Client: What is the target?

Consultant: A rhodanese-like domain protein from the kangaroo rat Dipodomys, annotated as thiosulfate sulfurtransferase/rhodanese-like domain-containing protein 1, isoform X1. All structures here are computed, and every binding outcome is a prediction rather than a measurement.

Client: Here is the target sequence: MLQALRRPVGSTFPRLKIAVRTMTGVPTVSLPELRSLLASGRARLIDVRSREEAAAGTIPGALNIPVSELESALRMDPATFQALFSEEKPRLEDENLVFFCQMGKRGFQATQLARALGYTGARNYSGAYKEWSEKDH

And our 63-residue starting minibinder: QQHQHLSGAQRRRVRRRRRQLIEYFRQQGRYKTVEAFKKMSDEEFDKVLEEFDKMMGGHEFLQ

Here is the predicted structure of the unmutated complex.
Amino acid sequence: MLQALRRPVGSTFPRLKIAVRTMTGVPTVSLPELRSLLASGRARLIDVRSREEAAAGTIPGALNIPVSELESALRMDPATFQALFSEEKPRLEDENLVFFCQMGKRGFQATQLARALGYTGARNYSGAYKEWSEKDH
Amino acid sequence: QQHQHLSGAQRRRVRRRRRQLIEYFRQQGRYKTVEAFKKMSDEEFDKVLEEFDKMMGGHEFLQ
């Protein structure tokens, strides 16, 4: 239930906005924030599109794990993940784990899944590859 | 425990699957993965193979 229609009277802080954000969806990353994370080298990007889509182009540094394979990938022990992907498995406390897809829907699903598995810092790049490919990075 | 010892038939299967997956990843330019696979014991690779097949839908990838 959204309370976006009016601000609570007598509140010094927008505490309900934090709760409403939590109730309405997953945390997101904007394009400017994504650019900042990439520039700092701190972004951990997962492209959850199909292999064919990612082969046609992806965001630099992204690891492609199709959304249908994501749960198994995130449940693997770290050594197996490293062997298969040649990258360290994301840690549960990572704050810069970001999922994206082509238009936003699969990225939302991936973020929900990852957060349910304990990746509480996981966020969705909701502008997705459509926005990335359309804009000057 | 089965995960500690492989039968002769299981070991032959693991070695066949390792060669198949090495060639698959080599063709994709995934050379770090190829080197990691080459260094594993048969027992280590069997565990990796089990997780890979599960992720890919439970059927043997590449037959």

Where is the site?

Consultant: On a mostly helical patch of the target, including E69, S72, A73, M76, T80, L84, F85 and S86. The binder meets it mainly through its second and third helices.

Client: Could R30A/E51H/F52L/K54S give the binder a tighter hold?

Consultant: No, a far looser predicted hold, with no reliable placement. Originally, binder R30 hydrogen-bonds to the target's L84 backbone, F52 rests on L84, E51 lies against M76 and T80, and K54 grazes S72. No single mutation can be blamed.

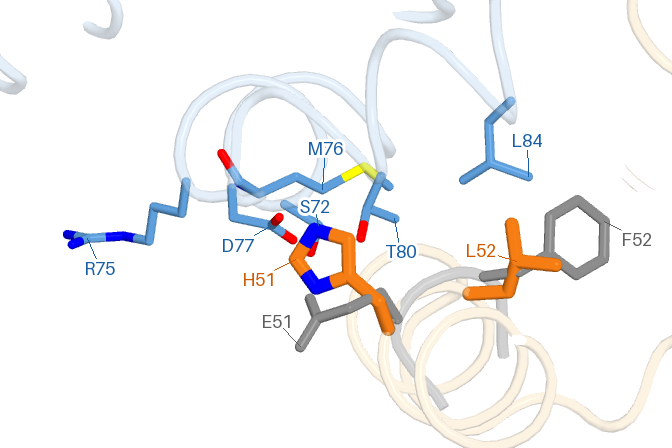
F52L and E51H overlaid on the earlier pose near target M76, T80 and L84, with old side chains gray, new ones orange and target residues blue. These views use one predicted model apiece and draw its polar contacts as dashes; a bond that most other predictions lack is treated as absent in the text.

Client: Which direction does binding move with R30P/V48M/M55F/M56A?

Consultant: Sharply downward in the prediction, leaving the pose uncertain. Besides R30, this replaces binder V48, against target T80 and L84; M55, nestled among E69, S72, A73, M76 and F85; and M56, against E69. Perhaps too much of the fit changes at once.

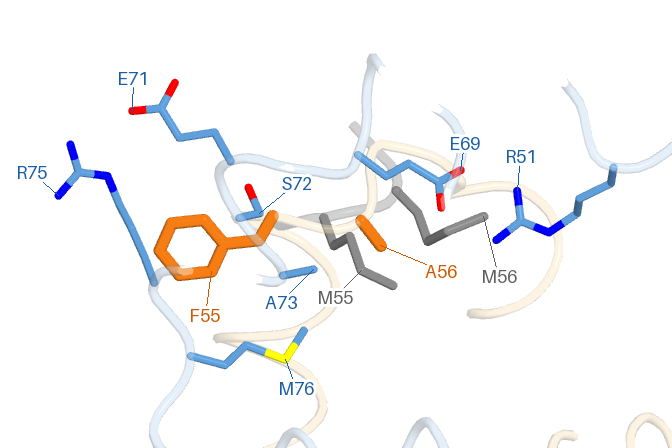
M55F and M56A overlaid on the earlier pose near target E69, S72, A73 and M76.

Client: What's the binding outcome of E51Q?

Consultant: A predicted improvement, making this the working design. The glutamine in helix 3 keeps glutamate's contacts with target M76 and T80, and adds hydrogen bonds to T80 and to D77's side chain and backbone. A neutral amide that can donate hydrogen bonds probably suits acidic D77 better. Binder F25 also reaches target L84, and A36 reaches A83.

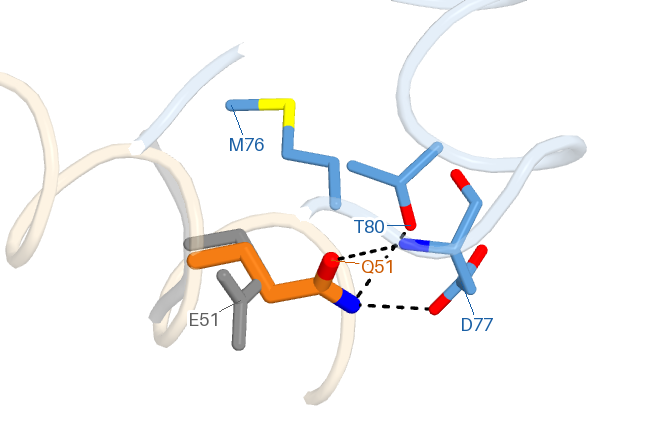
E51Q with target M76, D77 and T80.

Client: Is the K32R mutant expected to keep, gain or lose binding?

Consultant: Likely to keep it. Both long, positive side chains lean from helix 2 onto target S86, so the working design stands.

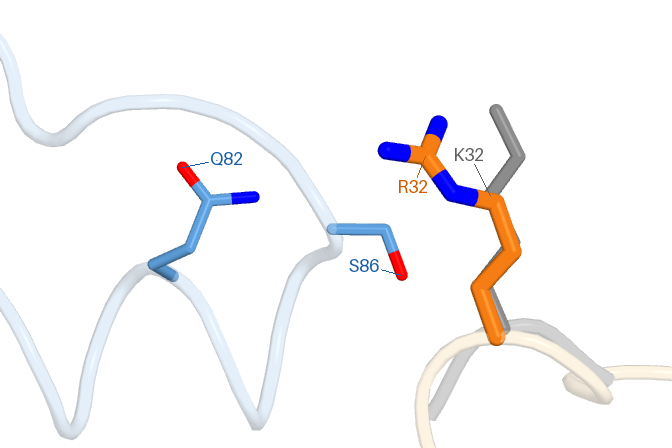
K32R with target Q82 and S86.

Client: Could K54N tighten the hold?

Consultant: No, the predicted hold stays similar, and we keep lysine. Asparagine turns a glancing contact with target S72 into a hydrogen bond, which may merely replace one with water.

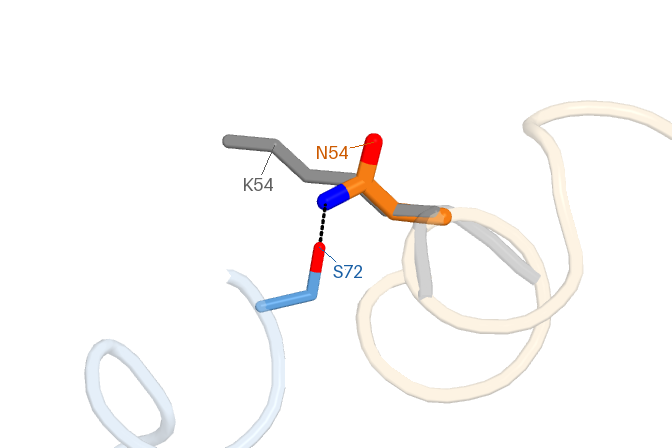
K54N with target S72.

Client: Which way does binding move with Y24F?

Consultant: Downward, by prediction. Neither ring at this helix 1 position touches the target consistently, so the contacts don't explain the cost of removing the hydroxyl.

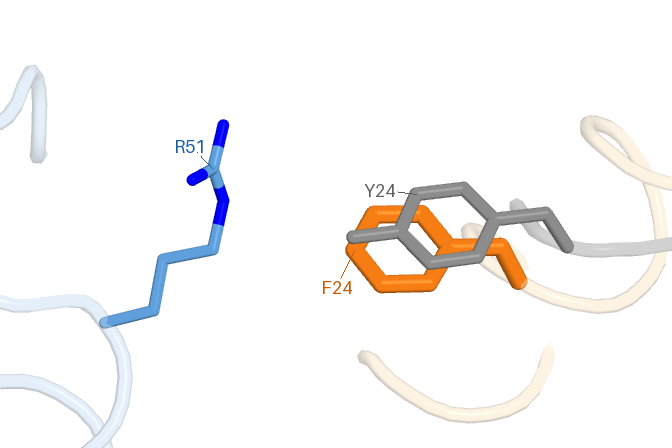
Y24F with target R51.

Client: What's the outcome of M55L?

Consultant: A large predicted reduction. Leucine meets the same target residues, E69, S72, A73, M76 and F85, but neighboring binder M56 loses E69. I infer that this hollow suits methionine's flexible, unbranched shape, and hydrophobicity alone is insufficient.

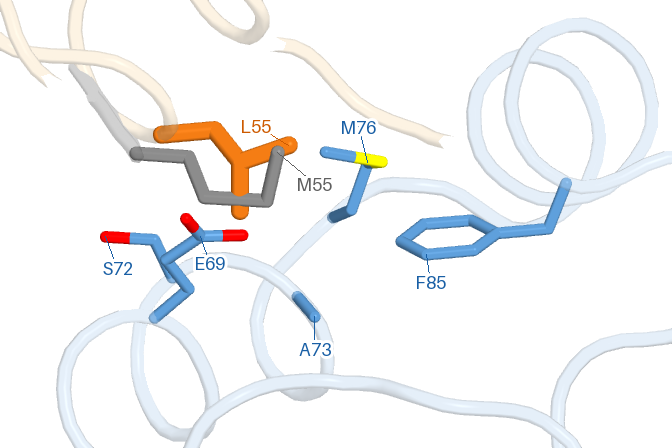
M55L with target E69, S72, A73, M76 and F85.

Client: Should K47R/Q51H/K54Y/M56R keep, gain or lose binding?

Consultant: It is likely to lose a great deal, and no dependable pose emerges. Binder K47 and K54 offer little contact beforehand, while M56 touches target E69. Giving up Q51's hydrogen bonds to target D77 and T80 is a plausible cause, though it isn't isolated.

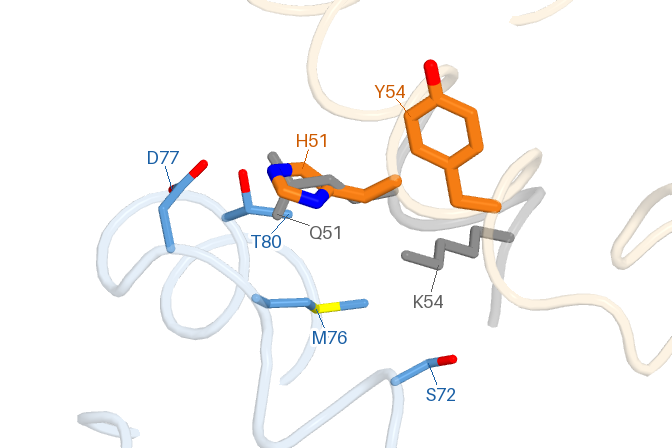
Q51H and K54Y overlaid on the earlier pose near target S72, M76, D77 and T80.

Client: Could F52L by itself give a tighter hold?

Consultant: No, a looser one is predicted. Leucine still touches target L84, but binder M55 loses target F85. The larger ring may help seat helix 3.

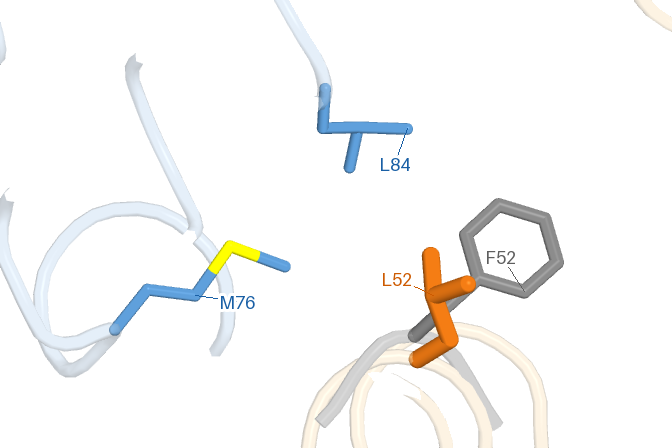
F52L with target M76 and L84.

Client: Where does binding go with F25M/A36I/F37E/Q51S?

Consultant: Steeply downward in the model, and the binder shifts. Its positions 25 and 37 leave target L84, M25 only brushes A83, I36 loses A83, and S51 retains just M76. Binder R30 and T33 lose their bonds to the target backbone. New contacts, from binder Y24 to L84 and F85 and from M55 to L84, don't compensate. A charge replacing a ring beside oily L84 and a shorter residue 51 could both contribute.

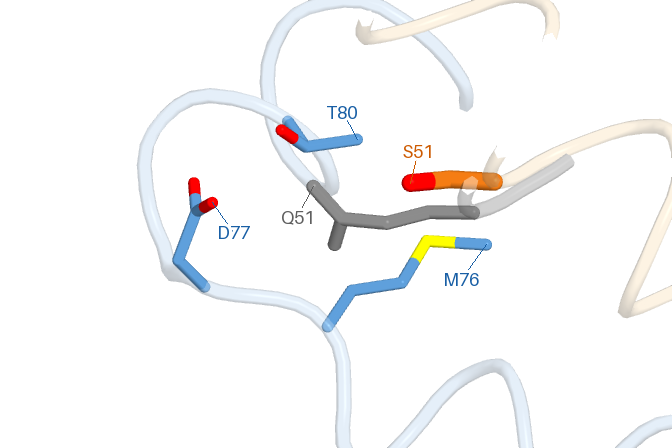
Q51S with target M76, D77 and T80.

Client: What's the binding outcome of H5K/T33Q/A36T/K47N?

Consultant: A predicted improvement, and all four join the working design. Binder N47 hydrogen-bonds to target T80, where lysine had no lasting contact. Q33 keeps threonine's bond to the L84 backbone and lies against that leucine, giving up bonds to A83 and S86. T36 stays on A83, and position 5 remains uninvolved. Binder F25 and R30 lose their L84 contacts, and R30 approaches the target's like-charged R51. N47 and Q33 are plausible contributors, but neither is tested alone.

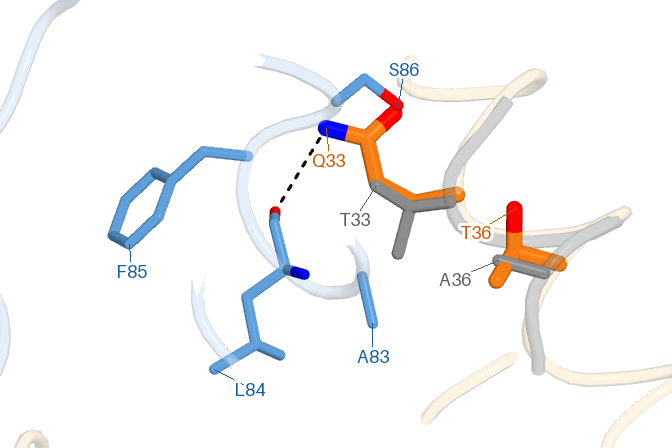
T33Q and A36T with target A83, L84, F85 and S86.

Client: Is M55E expected to keep, gain or lose binding?

Consultant: Likely to lose heavily, with no trustworthy pose. In methionine's place, glutamate would presumably bury a negative charge against target M76 and F85, close to acidic E69.

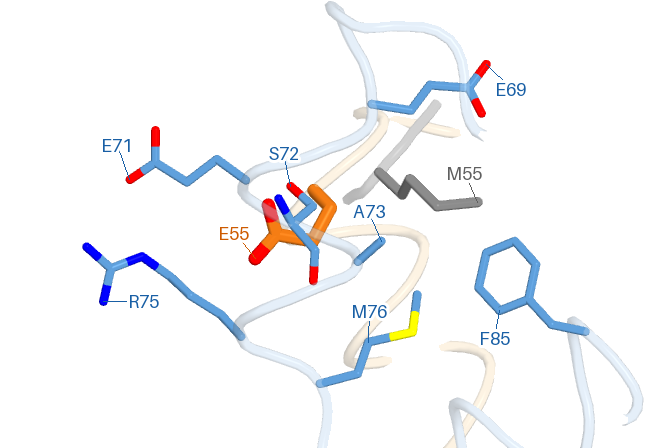
M55E overlaid on the earlier pose near target E69, S72, A73, M76 and F85.

Client: Could A9R strengthen the hold?

Consultant: No, the modelled hold is similar, so alanine stays. Neither residue engages the target from this part of helix 1, although binder R30 regains its bond to the target's L84 backbone.

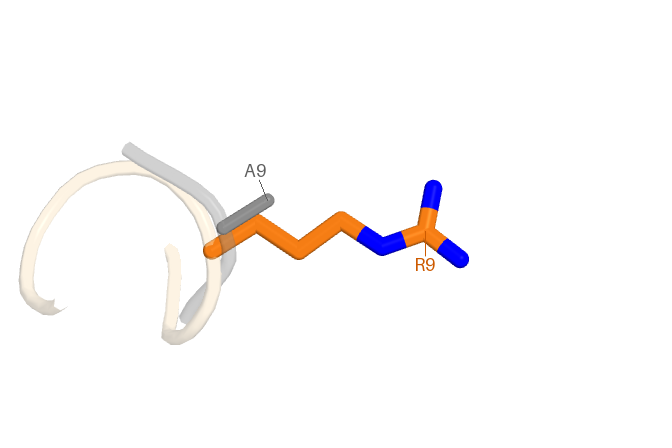
A9R, with no target residue near enough to draw.

Client: Which direction does binding move with H3L?

Consultant: Nowhere; the prediction stays flat, and we keep histidine. This loop position is off the interface with either residue. Binder R30's bond returns again, apparently adding little.

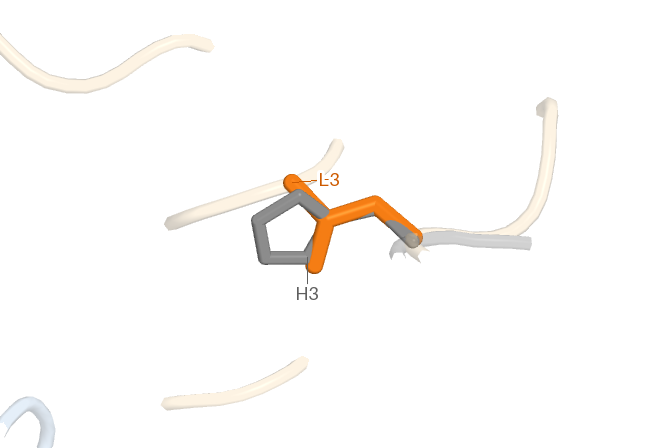
H3L, with no target residue close enough to show.

Client: What comes of F52Y?

Consultant: No meaningful predicted shift, so phenylalanine stays. Tyrosine still rests on target L84, and binder R30's bond reappears. Given leucine's result, the aromatic ring seems to be what counts.

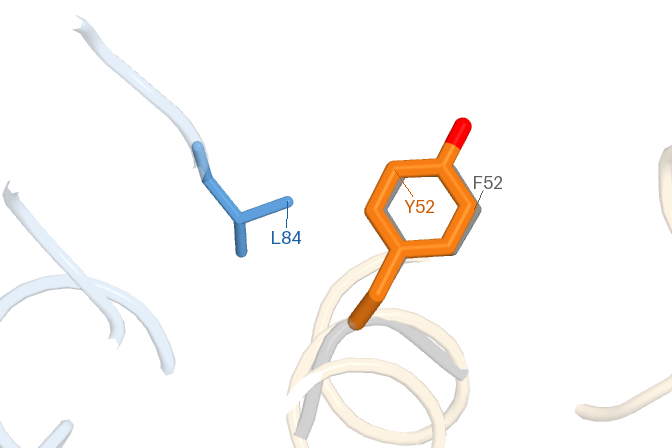
F52Y with target L84.

Client: Would K32R/F52Y/K54V/G58Q keep, gain or lose binding?

Consultant: It is likely to keep it, and isn't adopted. Binder Y52 maintains the target L84 contact, R32 eases away from S86, V54 skims S72 as lysine does, and loop position 58 stays clear. R30's bond is back too. The central contacts seem undisturbed.

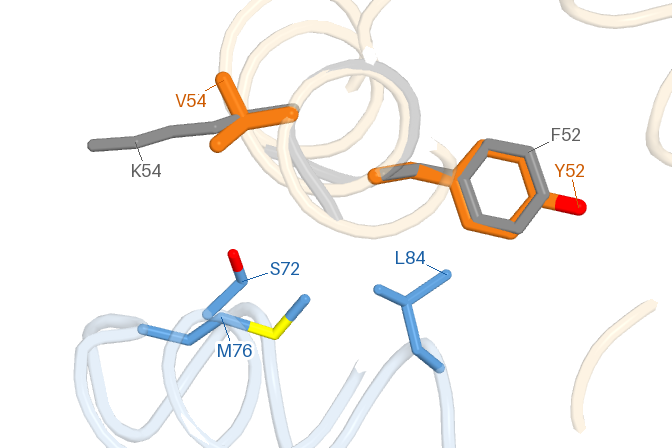
F52Y and K54V with target S72, M76 and L84.

Client: Could M56R give a tighter hold?

Consultant: No, the predicted hold is much the same, so methionine remains. Arginine turns the contact with target E69 into a salt bridge, but also presses against the target's positive R51, and the effects may cancel. Binder F37 gains target A83, while K32 loses S86.

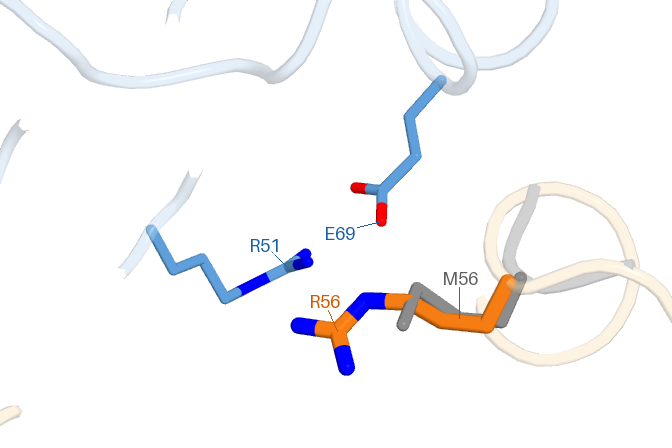
M56R with target R51 and E69.

Client: Which way does binding move with Q33F?

Consultant: Far downward in the prediction, with no credible placement. Glutamine touches target L84 and hydrogen-bonds to its backbone. Phenylalanine's side chain cannot make that bond and may be too bulky here.

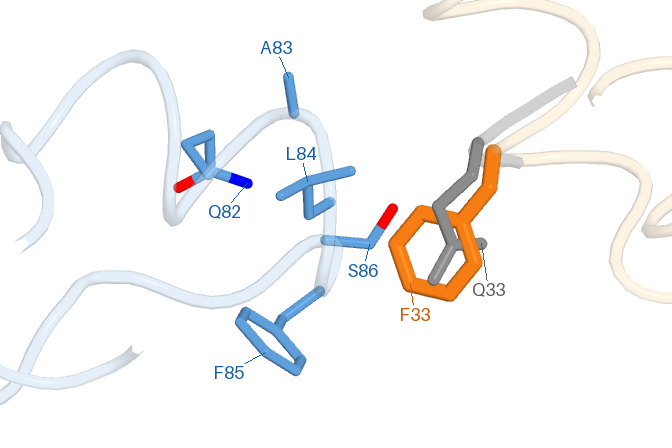
Q33F overlaid on the earlier pose near target A83, L84, F85 and S86.

Client: Which design is best overall?

Consultant: H5K/T33Q/A36T/K47N/E51Q, which has a confidently modelled interface and is predicted to bind better than the start. Its sequence is: QQHQKLSGAQRRRVRRRRRQLIEYFRQQGRYKQVETFKKMSDEEFDNVLEQFDKMMGGHEFLQ

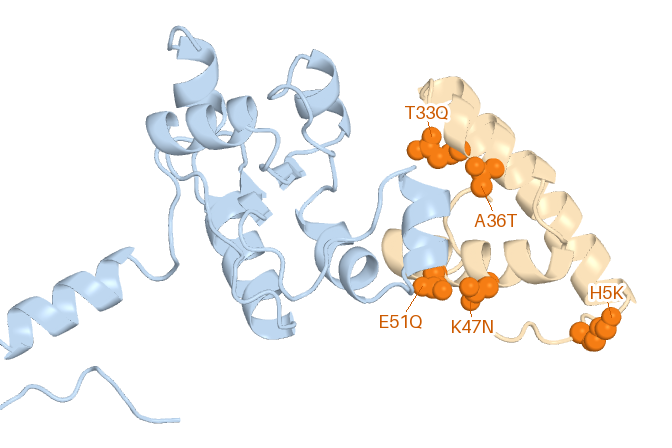
The final complex, target pale blue and binder pale orange, with side chains that differ from the start as orange spheres.

Client: So what does this target want from a binder?

Consultant: The predictions favor hydrophobic contact supported by neutral hydrogen bonding. On the binder, that means methionine at 55 against target M76 and F85, and an aromatic ring at 52 on target L84, accompanied by F37 and V48. They favor glutamine at 51 for target D77 and T80, and a polar residue at 33 that reaches the L84 backbone. Binder N47 and T36 belong to the best combination, though their separate value is unknown.

Binder positions 3, 9, 32, 54 and 56 tolerate the single mutations tried, without predicted gain. The predictions argue against leucine or glutamate at 55, leucine at 52, phenylalanine at 33, and removing the hydroxyl from binder Y24.